The target is an RNA-binding S4 domain-containing protein from an Oscillospiraceae bacterium, possibly a single domain of it.

Target sequence: MKTNTVTISTEFIRLDAFLKLTGEAPSGGQAKTWIQSGRITVNGEVCFQRGKKLRPGDNVGIGEEKTINVGSE

Starting nanobody, numbered sequentially along the chain: QVQLVESGGGLVQAGGSLRLSCAASGRTSNIYASGWFRQAPGKEREFVAVVSLSSGDSDYAHSVKGRFTISRDNAKNTVYLQMNSLKPEDTAVYYCAVLDSSRPPGEWAYWGQGTQVTVSS

Backbone model:
């Protein structure tokens, strides 16, 4: 499993926006599809909430291939 | 193997309500989410709603948000779709599907045969 850290400059970021920020989801439609189909986990639990607020210290799993840690600048 | 059986479809007047059921049987212990899709004649199958069987978290297509509610009864291995304020545009075959932890994340593992919903104006 590949693990990266991507930093945010704000207190939090929406899950769908984070997927776009990281470049993993090239569009909002792709991010929505991934979230609605259960491809995305937040802190190890499947998350269907596109507006889930992510903060530094959270991690986002994408399928079985990637985990992205949310960091601070 | 998992088998899914939808029920509750039918003919209803615009503005009316229907409740669809999706009963799961077989090896259901790895199912962690259930969803509804629909396909109208001449159109691609589209997402309607999803619910987590563990947390109850849900999401909806924009076109049904506020009118449809997905819910679960884990004791019965059954998921429901309450459809209120129905419109002719909701006419479609409705399919239930499940996510199963034995399959890759994001792959819908099993599908029902569908139930027809027809909304007359």
């Amino acid at each position: 499993m590949k693990t990266n850290t991507v930093t945010i400059s704000t207190e939090f970021i929406r899950l769908d926006a984070f997927l776009k920020l990281t470049g993993e989801a090239p569009s909002g439609g792709q991010a929505k599809t991934w979230i609605q189909s259960g491809r995305i986990t937040v802190n190890g639990e499947v998350c269907f909430q596109r507006g889930k607020k992510l903060r530094p210290g959270d991690n986002v799993g994408i399928g079985e291939e990637k985990t992205i840690n949310v960091g601070s600048e | 193997q998992v088998q899914l059986v939808e029920s509750g479809g039918g003919l209803v007047q615009a503005g009316g309500s229907l409740r669809l059921s999706c009963a799961a049987s077989g090896r259901t212990s790895n199912i962690y989410a259930s969803g509804w899709f629909r396909q109208a004649p001449g159109k691609e199958r589209e997402f309607v709603a999803v619910v987590s069987l563990s947390s109850g978290d849900s999401d909806y297509a924009h076109s049904v948000k506020g009118r449809f509610t997905i819910s679960r009864d884990n004791a019965k291995n059954t998921v429901y779709l309450q459809m209120n304020s129905l419109k002719p545009e909701d006419t479609a075959v409705y399919y239930c599907a499940v996510l199963d932890s034995s399959r890759p994340p994001g792959e819908w593992a099993y599908w029902g045969q569908g139930t027809q919903v027809t909304v007359s104006s």

All structures and outcomes here come from computed predictions of the interface, and none from measurements of affinity.

## Round 1: Positions 59 and 99

Asp59, in the binder's CDR2, hydrogen-bonds to and packs against target Gln36 and forms a salt bridge with target Arg50. Leu99, in CDR3, rests on target Phe48. What happens when D59E and L99W enlarge both?

Result: The pair is predicted to weaken binding greatly, and the variant has no reliable pose. Glutamate keeps the charge but reaches farther, while tryptophan needs much more room than leucine. Either could be responsible.

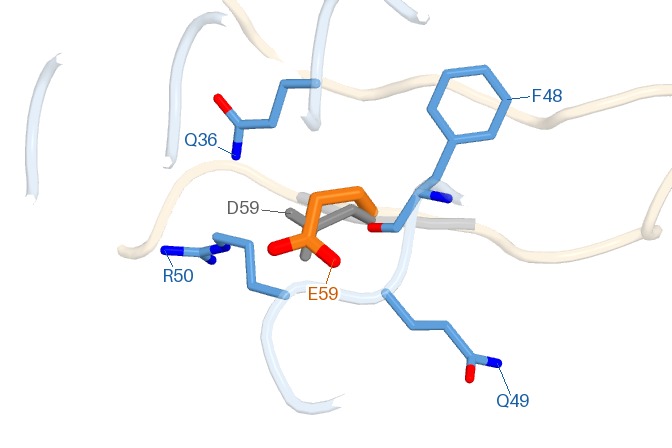
D59E near target Gln36, Phe48, Gln49 and Arg50, laid onto the earlier pose, with the old side chain gray, the new one orange and target residues blue. Each close-up shows one of several predicted models, with close polar atoms joined by dashes; some don't hold up in repeat predictions, and the text doesn't count them.

## Round 2: Position 105

Pro105, in the binder's CDR3, lies against target Gly63 and Glu64. Does it matter if P105A trades its ring for a methyl group?

Result: The calculation shows essentially no change, so proline stays. Ala105 keeps the contact with Gly63 but loses Glu64, which suggests that the rigid ring is not essential.

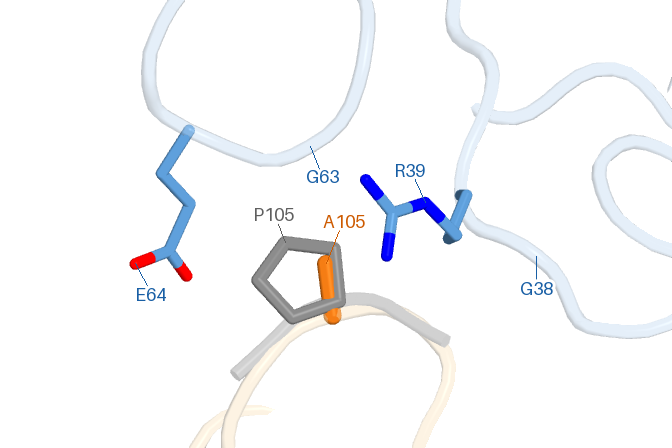
P105A with target Gly38, Arg39, Gly63 and Glu64.

## Round 3: Position 59

Binder Asp59 engages both Gln36 and Arg50 of the target. Can D59Y do that job with an aromatic ring and a hydroxyl?

Result: This replacement is strongly disfavored by the calculation, which finds no dependable way to dock the variant. Tyrosine cannot form the salt bridge, and its bulk may also crowd Gln36.

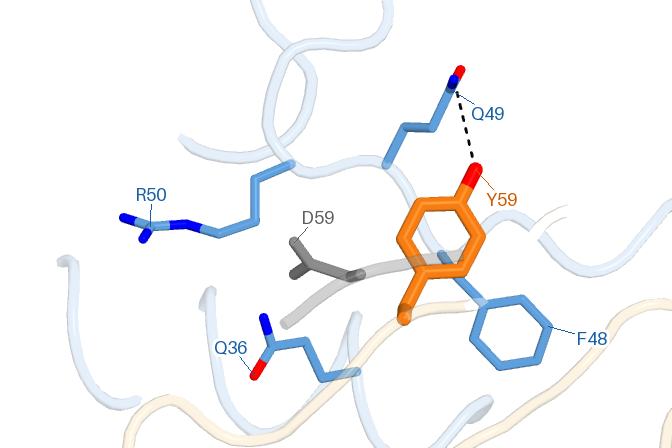
D59Y laid onto the earlier pose, with target Gln36, Phe48, Gln49 and Arg50.

## Round 4: Position 57

Asp57, in the binder's CDR2, touches target Gln49 and makes a hydrogen bond to it. How does the hydrophobic replacement D57I fare?

Result: It is expected to reduce affinity sharply, and no credible pose emerges. Isoleucine branches right beside the backbone, so it may be awkward to accommodate in this loop.

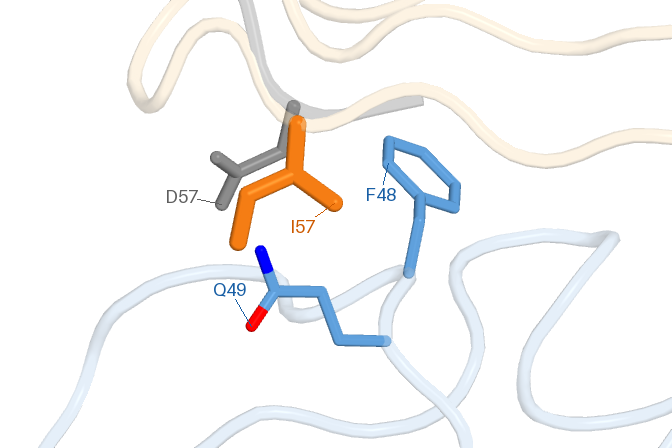
D57I laid onto the earlier pose, beside target Phe48 and Gln49.

## Round 5: Position 57

What if D57G removes the binder's Asp57 side chain altogether, along with its hydrogen bond to target Gln49?

Result: The replacement is predicted to strengthen binding, and this becomes the best design so far. Gly57 only grazes Phe48 and Gln49. In CDR3, binder Gly106 gains a backbone-to-backbone hydrogen bond with target Gly38, and binder Trp108 bonds to the backbone of target Ser37, although Leu99 eases away from Phe48.

Glycine may give the binder the room or flexibility to settle differently. Since isoleucine also gives up the bond to Gln49, losing that bond is unlikely to be the benefit in itself.

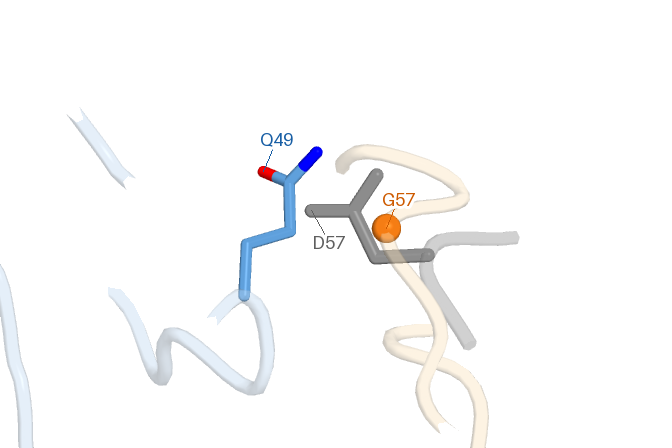
D57G beside target Gln49.

## Round 6: Position 105

In the design carrying D57G, binder Pro105 still sits on target Gly63 and Glu64. What does P105I do with a branched side chain here?

Result: P105I is computed to be favorable and is carried forward with D57G. Ile105 keeps both contacts, reaches target Arg39 and makes a backbone hydrogen bond to Glu64, while the bond between Gly106 and Gly38 is lost.

Unlike proline, isoleucine has a backbone NH to donate. So does alanine, which brought no predicted gain, so the extra nonpolar surface probably matters too.

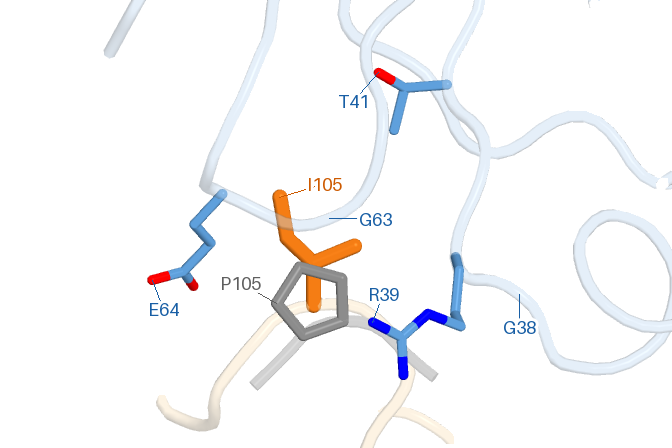
P105I among target Gly38, Arg39, Thr41, Gly63 and Glu64.

## Round 7: Position 32

Tyr32, in the binder's CDR1, leans on target Val46. How does the interface respond when Y32R puts a flexible, positive side chain there?

Result: The change is expected to hurt, and it is dropped. Arg32 finds no stable partner. Elsewhere, binder Leu99 meets Val46, Ile105 reaches target Thr41 and Gly106 regains its bond to Gly38, while Asp59 loses a contact with Phe48. These shifts apparently do not repay the trade of a packed ring for an unpaired charge.

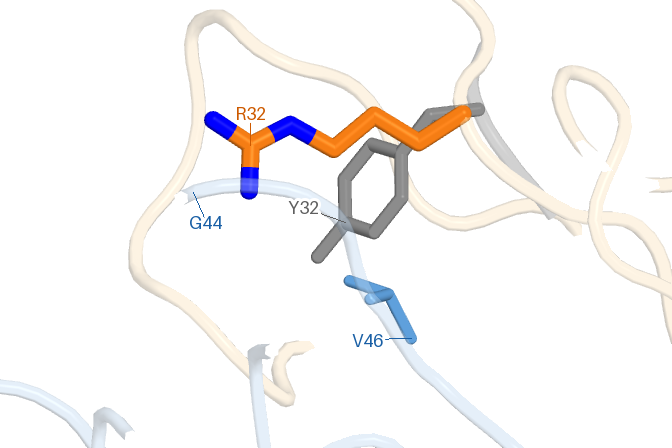
Y32R near target Gly44 and Val46.

## Round 8: Position 59

In the best design so far, binder Asp59 touches target Gln36 and Phe48, hydrogen-bonds to Gln36 and pairs with Arg50. What follows if D59N keeps the shape but removes the charge?

Result: A large loss of affinity is predicted. Asn59 retains the packing and the bond to Gln36, and even adds a hydrogen bond to the backbone of Phe48. Binder Lys65 also no longer sits near the similarly charged Arg50. The salt bridge is gone, however, which points to the negative charge as a key feature of position 59.

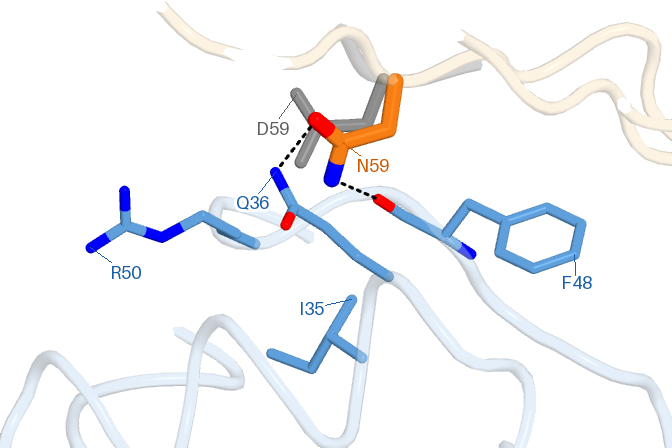
D59N with target Ile35, Gln36, Phe48 and Arg50.

## Round 9: Position 99

Binder Leu99 now only brushes target Ser37, Gly38 and Phe48. Is there a place here for the larger ring of L99Y?

Result: The calculation strongly disfavors it and yields no trustworthy pose. Light contact need not mean spare room, and tyrosine may be too bulky for this space.

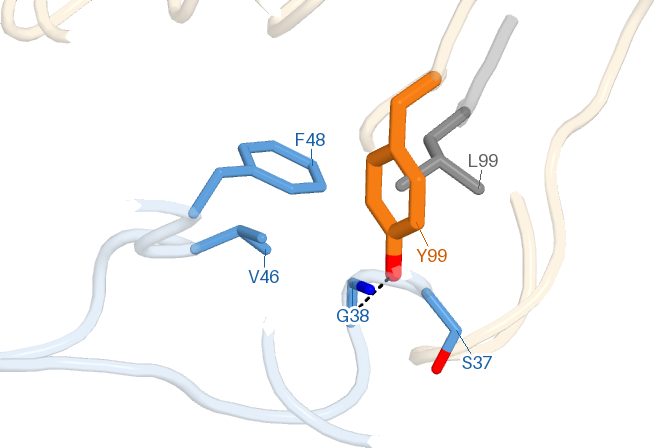
L99Y with target Ser37, Gly38, Val46 and Phe48.

## Round 10: Positions 52 and 104

Ser52, in the binder's CDR2, packs against target Phe48, while Pro104 in CDR3 has only a glancing contact with target Glu64. What comes of combining S52L and P104V?

Result: Together they are expected to hurt badly, leaving the binding pose uncertain. Leucine could crowd Phe48, or losing proline could reshape CDR3. This round cannot separate the two.

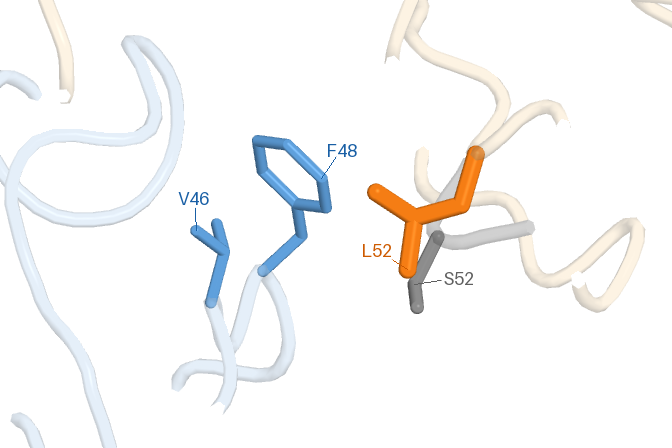
S52L near target Val46 and Phe48.

## Round 11: Positions 50 and 57

In the binder's CDR2, Val50 presses on target Phe48, and Gly57 lightly touches Phe48 and Gln49. How do V50L and G57V, each adding hydrophobic bulk, affect binding?

Result: The combination is computed to be highly unfavorable, with no settled pose. Valine at 57 has the same branching as the isoleucine of round 4, which makes it a suspect, but Leu50 may contribute as well.

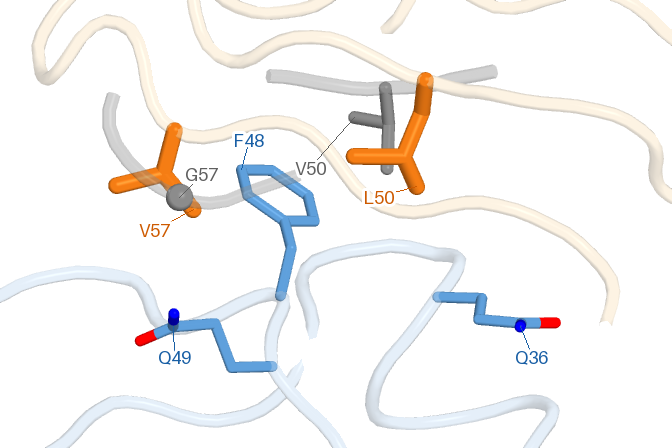
V50L and G57V with target Gln36, Phe48 and Gln49.

## Round 12: Position 106

Gly106, in the binder's CDR3, skims target Ser37, Gly38 and Arg39. What does G106I achieve by giving it a side chain?

Result: Predicted binding is much weaker, and the variant cannot be placed with confidence. In some of the modelled designs, Gly106 comes close enough to bond to the target's backbone. A bulky side chain would plausibly block that approach.

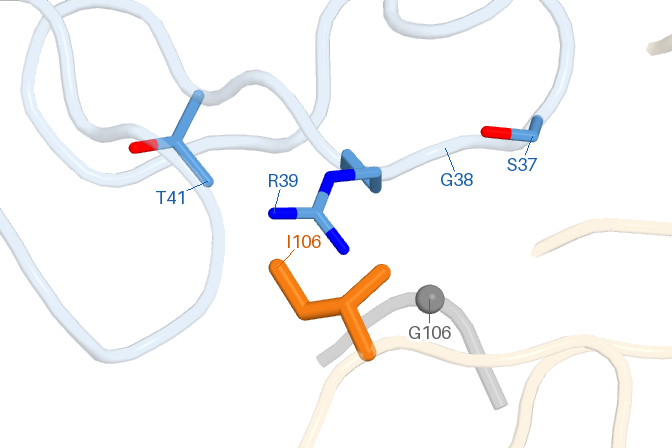
G106I beside target Ser37, Gly38, Arg39 and Thr41.

## Round 13: Position 50

Binder Val50 sits against the ring of target Phe48. Does V50F suit the site by offering a second aromatic ring?

Result: V50F is expected to reduce affinity substantially, and no convincing complex forms in the calculation. Aromatic rings can pack well together, but only given space. Binder Ala33 and Ser52 also border Phe48, and the fit probably depends on these neighbors staying compact.

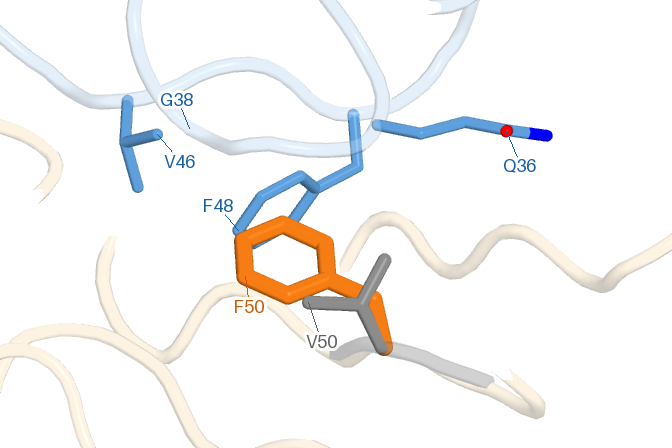
V50F laid onto the earlier pose, with target Gln36, Gly38, Val46 and Phe48.

## Round 14: Positions 99 and 104

Binder Leu99 makes faint contact with target Ser37, Gly38 and Phe48, as Pro104 does with Glu64. What happens when L99Y is paired with P104L?

Result: The pair is strongly disfavored, again without a reliable pose. L99Y alone behaved this way, so P104L offers no rescue, and its own effect remains unknown.

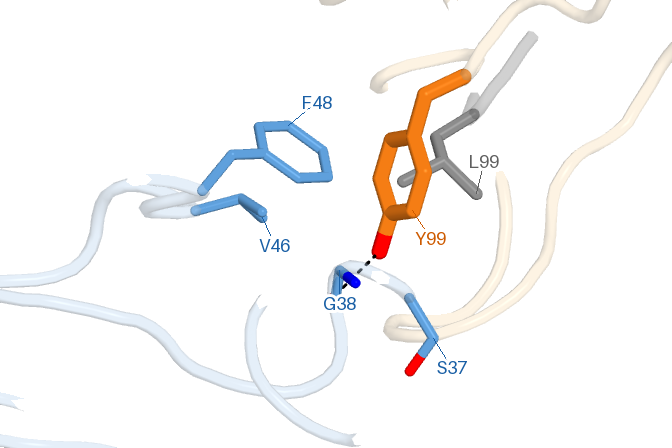
L99Y with target Ser37, Gly38, Val46 and Phe48.

## Round 15: Position 105

Binder Ile105 covers target Arg39, Gly63 and Glu64, with a backbone hydrogen bond to Glu64. What difference does I105V make by trimming one carbon?

Result: Predicted binding is about the same, and isoleucine is retained. Val105 makes the same contacts, including the hydrogen bond. A branched hydrophobic side chain seems sufficient here, with little need for the extra length.

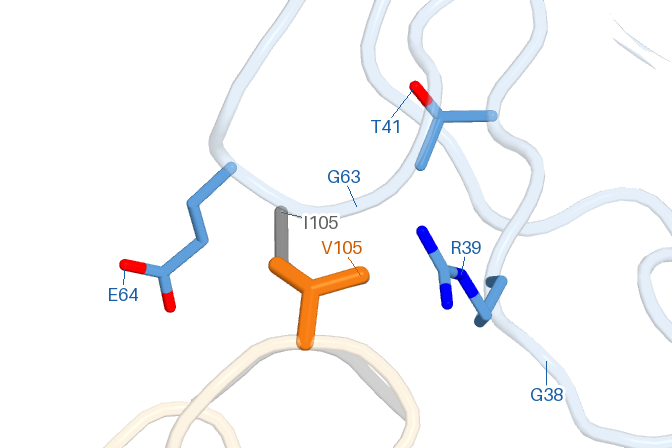
I105V among target Gly38, Arg39, Thr41, Gly63 and Glu64.

## Round 16: Position 52

Binder Ser52 lies against target Phe48. How does S52L behave with Pro104 left in place?

Result: On its own, it is predicted to weaken binding severely, with no well-defined pose. This replacement is therefore enough to account for round 10. Leucine is chemically a good partner for phenylalanine, so size is the likelier problem.

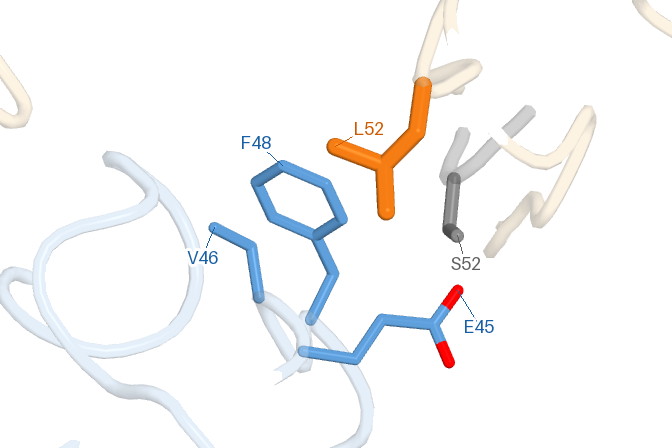
S52L with target Glu45, Val46 and Phe48.

## Round 17: Positions 32 and 54

Binder Tyr32 rests on target Val46, and Ser54 in CDR2 hydrogen-bonds to target Glu45. What is the effect of making Y32R and S54V together?

Result: The pair is expected to enhance affinity, and both replacements join the best design so far. Arg32 forms a salt bridge with Glu45, and Val54 packs against that same residue. In CDR3, Ile105 adds target Thr41, Gly106 bonds to the backbone of Gly38 and Trp108 reaches Phe48. Asp59 loses its contact with Phe48.

Y32R alone was unfavorable in round 7, where arginine had no partner. Removing the serine hydroxyl may free Glu45 to pair with it. S54V is not tested alone, so the gain can only be assigned to the combination.

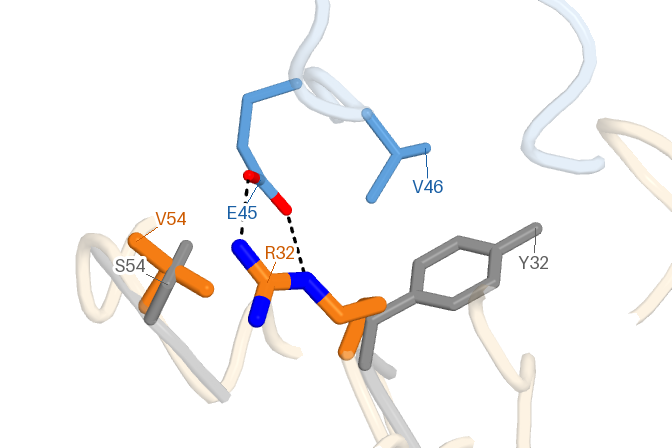
Y32R and S54V beside target Glu45 and Val46.

## Round 18: Position 57

Binder Gly57 makes only slight contact with target Phe48 and Gln49. What does G57N do by introducing a small, neutral, polar side chain?

Result: It is computed to be very unfavorable, so glycine stays. Asn57 does pack against Gln49, and the contacts alone do not explain the drop. As with the other side chains tried here, it may cost the loop room or flexibility.

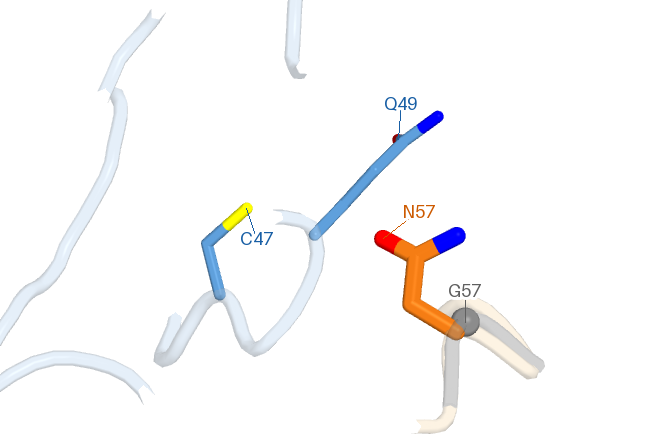
G57N near target Cys47 and Gln49.

## What the predictions favor

The best design overall comes from round 17 and carries Y32R, S54V, D57G and P105I. It is predicted to bind far more strongly than the starting nanobody, although confidence in its modelled interface is only moderate.

Its sequence is: QVQLVESGGGLVQAGGSLRLSCAASGRTSNIRASGWFRQAPGKEREFVAVVSLVSGGSDYAHSVKGRFTISRDNAKNTVYLQMNSLKPEDTAVYYCAVLDSSRPIGEWAYWGQGTQVTVSS

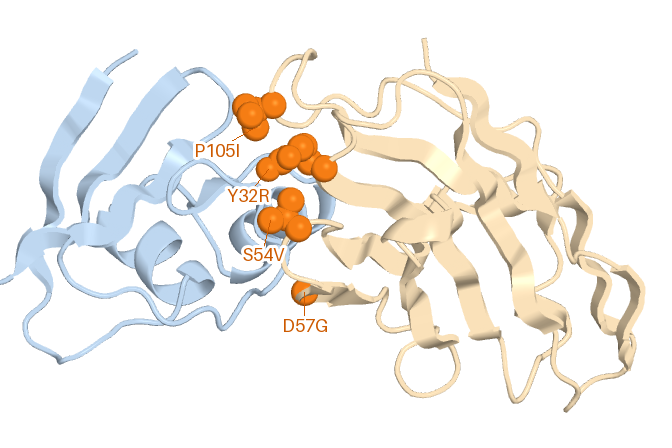
The whole complex, with the target pale blue, the binder pale orange and the side chains that differ from the start as orange spheres.

The predictions favor a compact cradle for target Phe48, made of binder Ala33, Val50 and Ser52, with Trp108 alongside. They favor aspartate at binder position 59, which pairs with target Arg50 and bonds to Gln36. Binder Phe47 and the backbone of Tyr60 also hold Gln36. At target Glu45, Arg32 is favored when accompanied by Val54.

In CDR3, the calculations prefer isoleucine or valine at 105, against target Arg39, Gly63 and Glu64. They also prefer glycine at 106, which lets the loop bond to the backbone of target Gly38 while Trp108 bonds to that of Ser37. Of the residues tried at 57, glycine does best.

The changes to avoid, on these predictions, are removing the charge at binder position 59, leaving an arginine at 32 unpaired, and adding bulk at 50, 52, 57, 99 or 106.